A minibinder for a Nostocales endoribonuclease

A tyrosine stands on one of the helices of the target, an endoribonuclease from Nostocales, with leucines and a lysine nearby and a glutamate farther along. A 64-residue minibinder lays two of its helices against this surface. All structures and binding effects here come from computation, not experiment.

Target sequence: MAITKTKIQKTLNDMDKFYNQTTDPNLQKYYSKLALLELCGWIEQAIDEIVLRCAKRCIKNPDYLKVIQDDVKKTSNFDYEKSFRDLLIKIIGLMNFEKLEKSVNPVSLAILKPKLNSLKPLRNSHAHTHIENCTQILNSPSVTKGYFIDIFNALKDYEQTLKRLGL

Starting binder: MKKKDKIALQKFALSKLDGKDFSSWSEEETIKYAKEYLEKRKNDKRSSYMRKQRRKFLNEVLND

A model of the two together, with the target as the first chain:
């Protein structure tokens, strides 16, 4: 099964619409916060799906498959290195991961690493900010939609490339 | 924040966690269901960090 965008895209579009329909700054902050939380939740799940599908294809011994499944459960971050690259290297090895990175569209690699890394501090800021006391400028849902489009396209390219390589 | 807007936000946030459509529900029914939803899951250690944060968001909206 491939990662899909239909549900998350509609959710982000709805929040963008609701954000633009109000002039209440507190309601706008709530929709900004929720949009980023929903995006990050989708990214976490999408990365996990890609890694676990690769693991199920490549690892036949159930004890070793469980090691990867447990590692995925421990990962609460979605930075490129720890949540994605290092887990894939553990499954397919350094040589195959190098082949993967050379095989994806160079734009996908150039987008995925910096976008995931920039989202981590934004996630922390939005997740830990109490709205009644919030003086921070939160990203609008339209900015969050931009992150989604870029990250979805890049993750989709990795997913499809893994499948094409038989990994 | 206006009461009507708070209820709409509660329904929307709950719908993204539960997958149900709450648009036709009364305020009282929605709040009761949302509180039961959160209580049932307050000790769920198997949920991902982001699922836990989304539940915390719903709780924040309910208590605002």
């Amino acid at each position: 099964m491939a990662i899909t965008k239909t549900k998350i895209q509609k959710t982000l579009n709805d929040m963008d619409k609701f954000y633009n329909q109000t002039t209440d700054p507190n309601l706008q902050k709530y929709y900004s916060k929720l949009a980023l939380l929903e995006l990050c939740g989708w990214i976490e799940q999408a990365i996990d799906e890609i890694v676990l599908r690769c693991a199920k294809r490549c690892i036949k011994n159930p004890d070793y498959l469980k090691v990867i499944q447990d590692d995925v459960k421990k990962t609460s971050n979605f930075d490129y290195e720890k949540s994605f690259r290092d887990l894939l290297i553990k499954i397919i090895g350094l040589m195959n991961f190098e082949k993967l990175e050379k095989s994806v569209n160079p734009v996908s690699l150039a987008i995925l690493k910096p976008k995931l890394n920039s989202l981590k501090p934004l996630r922390n800021s939005h997740a830990h900010t109490h709205i009644e006391n919030c003086t921070q400028i939160l990203n609008s849902p339209s900015v969050t939609k931009g992150y989604f489009i870029d990250i979805f396209n890049a993750l989709k390219d990795y997913e499809q490339t893994l499948k094409r390589l038989g990994l | 924040m206006k009461k009507k807007d708070k209820i709409a936000l509660q329904k929307f946030a709950l719908s993204k966690l539960d997958g149900k459509d709450f648009s036709s529900w009364s305020e009282e029914e929605t709040i009761k269901y949302a509180k039961e939803y959160l209580e049932k899951r307050k000790n769920d250690k198997r949920s991902s960090y982001m699922r836990k944060q989304r539940r915390k968001f719903l709780n924040e909206v309910l208590n605002d």

Each mutant is compared with the parent sequence, meaning the best design so far.

The first mutant changes alanine 13 to phenylalanine and lysine 16 to arginine. In binder helix 1, Ala13 grazes the target's Leu34, while Lys16 hydrogen-bonds to target Thr11 and rests against Glu38. Is this a tighter or a looser binder? Far looser, by prediction, with no reliable binding pose. A large ring may not fit in the alanine's place, but either mutation could be responsible.

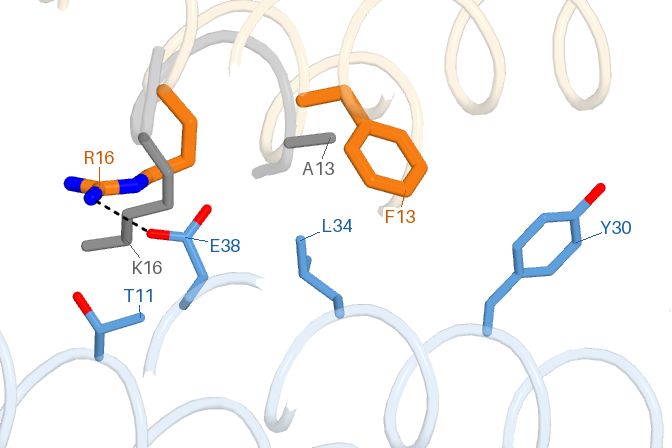
Lysine 16 to arginine and alanine 13 to phenylalanine near target Thr11, Leu34 and Glu38, with old side chains gray, new ones orange and target residues blue. Dashes in these pictures mark polar contacts in a single prediction; the text follows the consensus of the predictions, so the two can differ.

In binder helix 3, Glu60 lies against target Tyr30, forms a salt bridge with Lys33 and hydrogen-bonds to the backbone of Ile131. Would changing glutamate 60 to alanine be a step backward? Yes, predicted binding worsens. Alanine only brushes Tyr30, and losing both polar links probably explains the cost.

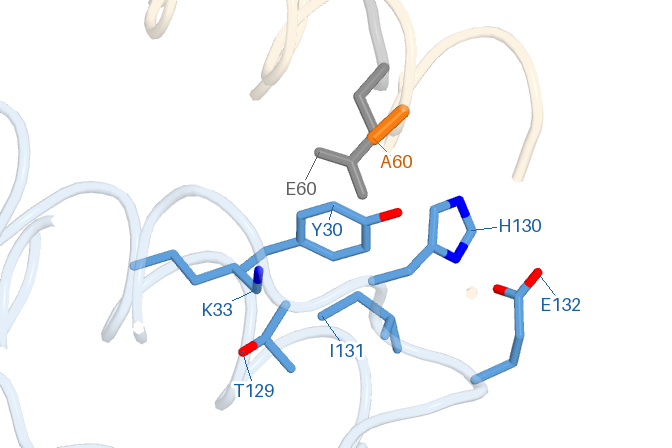
Glutamate 60 to alanine beside target Tyr30, Lys33 and Ile131.

The binder's Leu9 nestles among target Leu27, Tyr30 and Tyr31, and its terminal Asp64 hydrogen-bonds to Tyr30. Is changing leucine 9 to serine and aspartate 64 to glutamate likely to make it stickier? No, it is predicted to be much less sticky, and its placement becomes uncertain. Small, polar serine seems ill suited to that hydrophobic patch, though the longer acid may contribute.

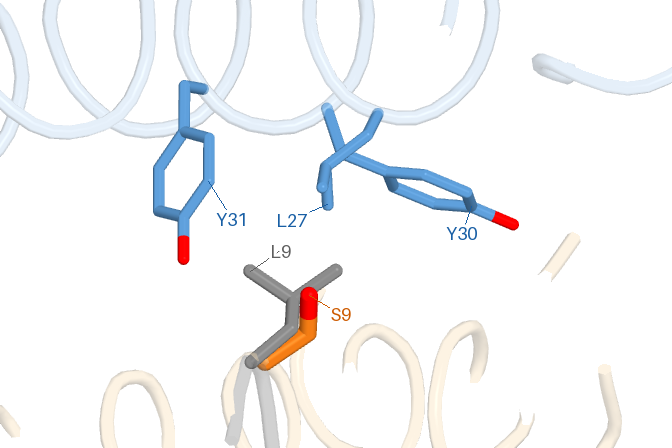
Leucine 9 to serine, overlaid on the parent's pose, with target Leu27, Tyr30 and Tyr31.

Binder Tyr49, in helix 3, leans on target Ser76 and Arg123. Does changing tyrosine 49 to phenylalanine tighten or loosen binding? It tightens predicted binding, and this mutant becomes the parent sequence. The ring keeps Arg123 and leaves Ser76, so the hydroxyl appears dispensable. Elsewhere, binder Lys16 trades its hydrogen bond to Thr11 for a salt bridge with target Glu38, and binder Met1 and Glu60 gain backbone hydrogen bonds with target Asp24 and Tyr30, respectively. A small shift in seating may underlie the gain.

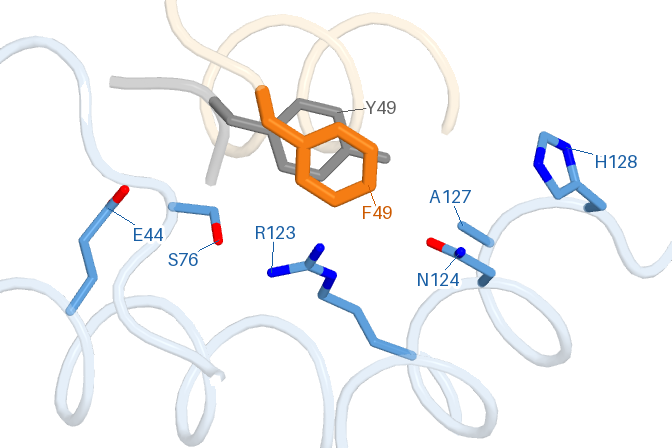
Tyrosine 49 to phenylalanine near target Ser76 and Arg123.

Ala8, in binder helix 1, makes no lasting contact with the target. Would changing alanine 8 to glycine be a setback? Yes, a large one in the prediction. Glycine makes no lasting contact either, so the explanation must lie elsewhere. Its flexibility may weaken the helix that presents Leu9 and Phe12.

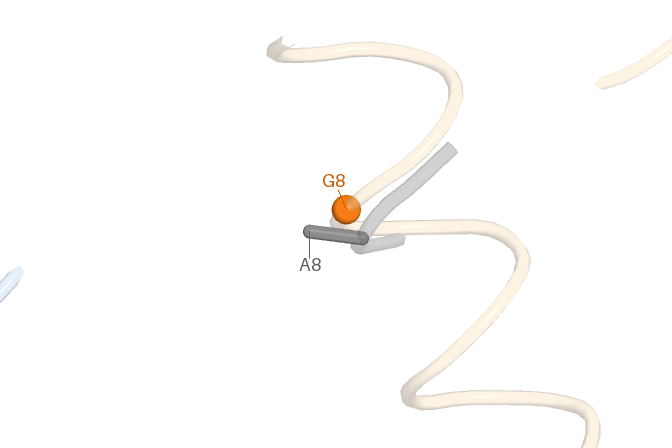
Alanine 8 to glycine, with no target residue close enough to draw.

Lys45, in the binder loop before helix 3, also stays clear of the target. Is changing lysine 45 to proline likely to add stickiness? No, predicted binding is about the same, so the lysine stays. Proline remains out of contact, and the loop presumably accommodates its rigid backbone.

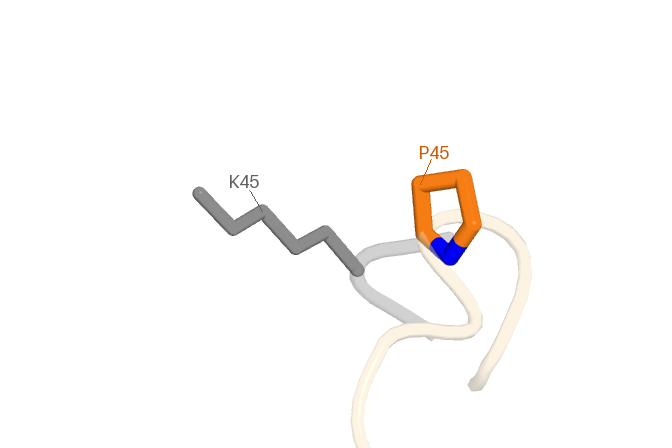
Lysine 45 to proline, with no target residue in drawing range.

Binder Arg54, in helix 3, forms a salt bridge with target Glu38, as Glu60 does with target Lys33. With arginine 54 changed to glycine and glutamate 60 to tyrosine, is the binder tighter or looser? The prediction is much looser, without a dependable pose. Both charged partners are gone and a glycine enters the helix, and any of these could matter.

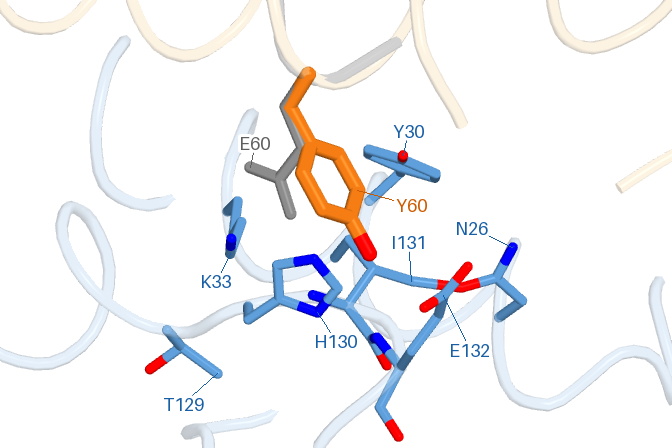
Glutamate 60 to tyrosine, overlaid on the parent's pose, near target Tyr30 and Lys33.

In binder helix 1, Phe12 sits against target Met15, Leu34 and Glu38, and Lys16 pairs with Glu38. Would changing phenylalanine 12 to leucine and lysine 16 to proline be a step backward? Yes, computed binding falls sharply. Leucine touches target Phe18 and Tyr31 instead, and proline meets Glu38 with no charge to offer. Contacts shift elsewhere too, with binder Leu9 losing target Leu27. Proline may distort the helix, although its effect cannot be separated from the leucine's.

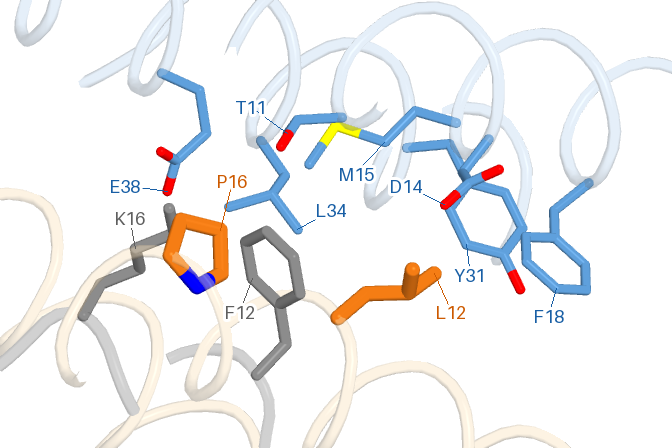
Phenylalanine 12 to leucine and lysine 16 to proline near target Phe18, Tyr31, Leu34 and Glu38.

Is changing phenylalanine 12 to histidine, on its own, likely to give a stickier grip on target Met15, Leu34 and Glu38? No, predicted affinity roughly matches the parent's, and phenylalanine is retained. Histidine keeps Leu34, loses Met15 and hydrogen-bonds to Glu38. The new polar bond plausibly offsets the lost packing.

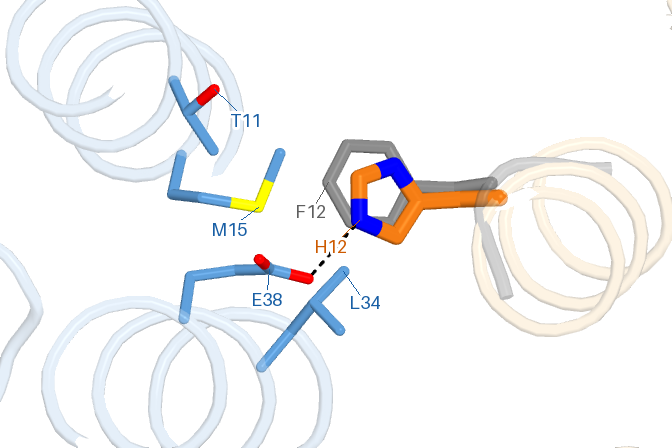
Phenylalanine 12 to histidine beside target Met15, Leu34 and Glu38.

Binder Leu9 and Phe12 together cover a patch that includes target Leu27, Tyr31 and Leu34. Does changing leucine 9 to methionine and phenylalanine 12 to asparagine give a tighter or a looser binder? A far looser one is predicted, with no convincing pose. Asparagine lacks the ring that phenylalanine and histidine share, and methionine is floppier than leucine, so either could spoil the fit.

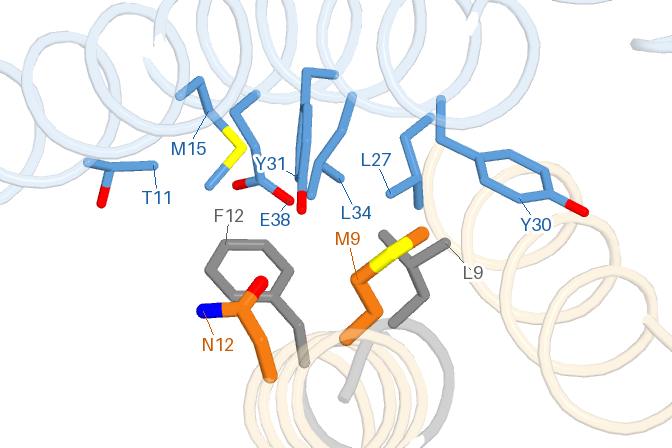
Leucine 9 to methionine and phenylalanine 12 to asparagine near target Leu27, Tyr30, Tyr31 and Leu34.

Would changing only leucine 9 to valine, opposite target Leu27, Tyr30 and Tyr31, set the binder back? Yes, modelled binding weakens. Valine keeps both tyrosines but misses Leu27, and binder Glu60 and Asp64 lose hydrogen bonds to target Tyr30 and Asn26, respectively. Hydrophobicity alone seems insufficient here without leucine's reach.

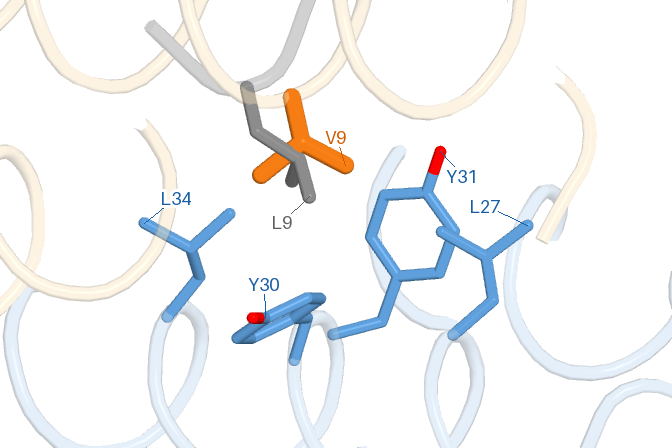
Leucine 9 to valine facing target Leu27, Tyr30 and Tyr31.

In binder helix 3, Gln53 skims target Leu37 and Ala127, while Glu60 engages Tyr30 and Lys33. Is changing glutamine 53 to lysine and glutamate 60 to leucine likely to make the binder stickier? No, far less sticky by prediction, and no trustworthy pose emerges. Leucine cannot pair with Lys33, which fits the earlier alanine result, but the added lysine may also hurt.

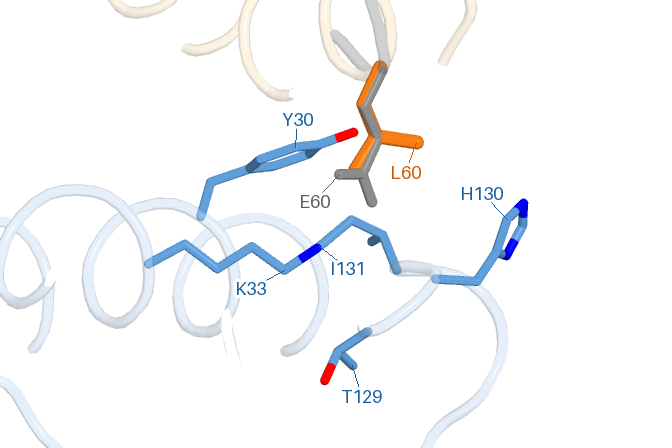
Glutamate 60 to leucine, overlaid on the parent's pose, near target Tyr30 and Lys33.

Binder Phe49 rests on target Arg123, and Glu60 bridges to target Lys33. Is a mutant changing phenylalanine 49 to isoleucine and glutamate 60 to phenylalanine tighter or looser? It is expected to be much looser, and its position is unresolved. It gives up both a flat ring against the arginine and an acid beside the lysine, so the cost may be shared.

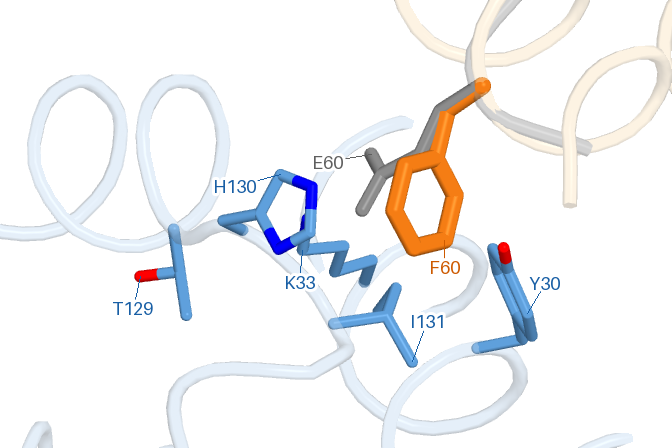
Glutamate 60 to phenylalanine, overlaid on the parent's pose, near target Tyr30 and Lys33.

Binder Arg54 has one steady partner, target Glu38. Would changing arginine 54 to leucine be a step backward? Yes, predicted binding drops steeply, leaving no credible pose. Leucine suits helices well, so the likelier cause is the missing salt bridge, which the glycine mutant also lacked.

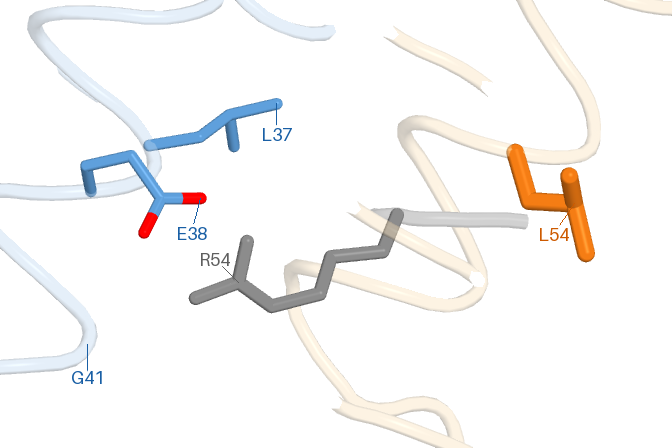
Arginine 54 to leucine, overlaid on the parent's pose, with target Leu37, Glu38 and Gly41.

In binder helix 3, Phe57 fits among target Tyr30, Lys33, Leu34 and Leu37, and Val61 touches Tyr30. Is changing phenylalanine 57 to tyrosine and valine 61 to lysine likely to increase stickiness? No, a large loss is predicted, with no settled pose. A hydroxyl and a charge both enter largely nonpolar contacts, where either may be costly to bury.

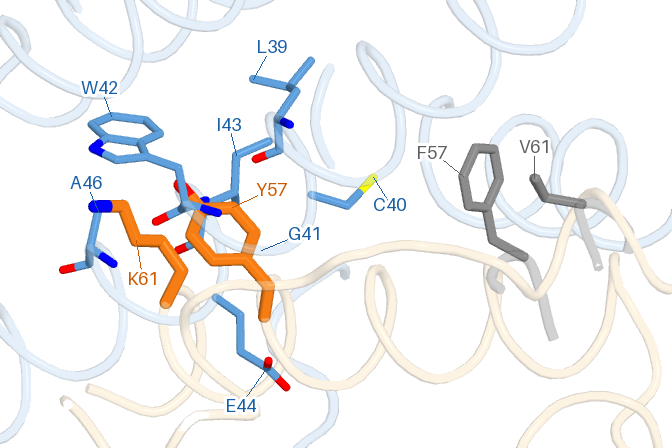
Phenylalanine 57 to tyrosine and valine 61 to lysine, overlaid on the parent's pose, with target Cys40, Gly41 and Glu44.

Binder Lys16 pairs with target Glu38, whereas Arg41, in binder helix 2, has no steady target partner. Does changing lysine 16 to arginine and arginine 41 to tyrosine tighten or loosen binding? Predicted binding tightens, and both mutations enter the parent sequence. Arg16 keeps the salt bridge, Tyr41 stays off the target, and binder Glu60 now lies near the like-charged target Glu132. These contacts do not explain the gain. Arginine's broader charged group may suit Glu38, or tyrosine may steady the fold. The result does cast suspicion on Phe13 in the first mutant, which also carried Arg16.

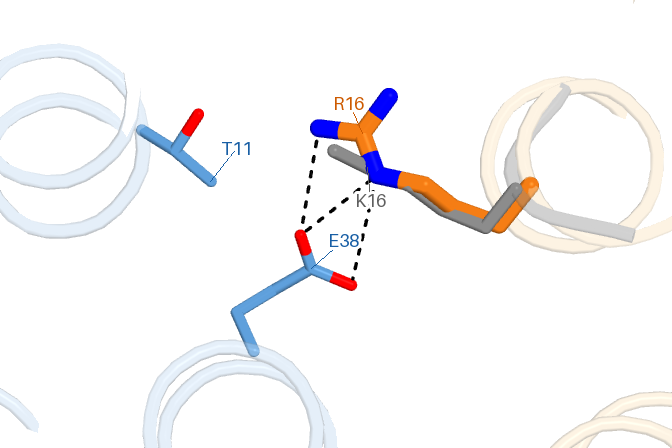
Lysine 16 to arginine near target Thr11 and Glu38.

Binder Arg16 now pairs with target Glu38, and Lys56, in helix 3, just brushes target Thr129. Would changing arginine 16 to lysine and lysine 56 to glutamine be a setback? Yes, predicted binding declines. Lys16 keeps the salt bridge, Gln56 hydrogen-bonds to the backbone of target Ala127, and binder Glu60 is no longer near target Glu132. None of this accounts for the loss. It is consistent with a preference for arginine at 16, but the glutamine could be responsible.

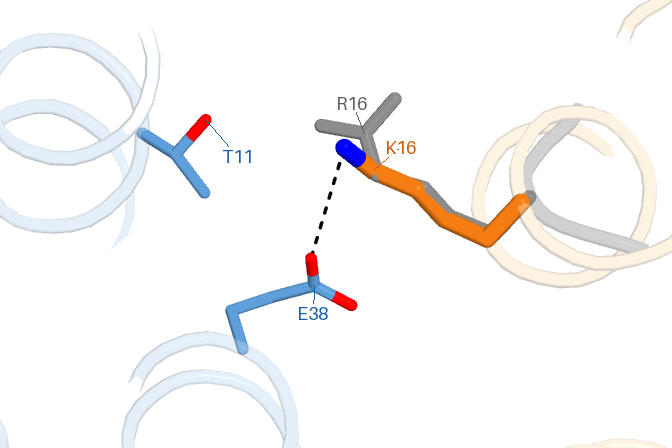
Arginine 16 to lysine near target Thr11 and Glu38.

The best design overall carries tyrosine 49 to phenylalanine, lysine 16 to arginine and arginine 41 to tyrosine. It is predicted to bind far better than the start, with a confidently modelled interface.

Final binder: MKKKDKIALQKFALSRLDGKDFSSWSEEETIKYAKEYLEKYKNDKRSSFMRKQRRKFLNEVLND

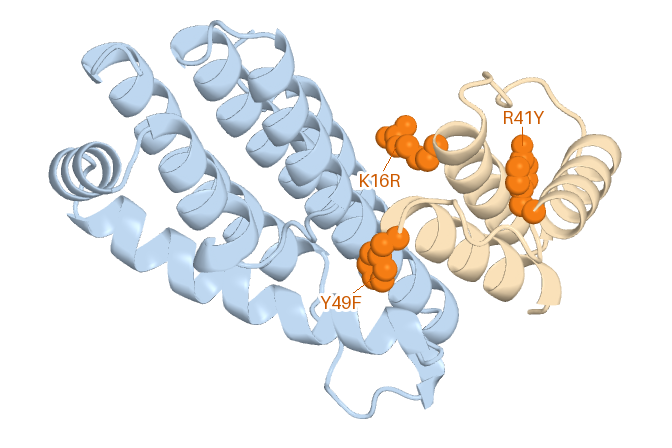
The final complex, with the target pale blue, the binder pale orange and side chains that differ from the start as orange spheres.

The predictions favor a binder that covers the target's hydrophobic patch and matches the charges beside it. Binder position 9 wants leucine's reach toward target Leu27, Tyr30 and Tyr31, and position 12 accepts a phenylalanine or histidine ring against target Leu34. Nonpolar Met50, Phe57 and Val61 complete the cover, though none is tested alone, and phenylalanine is preferred to tyrosine at 49, against target Arg123. Target Glu38 is best met by arginine at binder position 54 and a positive side chain, possibly arginine, at 16. Target Lys33 is best met by glutamate at binder position 60. The predictions argue against removing the charges at 54 or 60, shortening Leu9, or putting glycine at position 8, even though that position makes no steady contact with the target.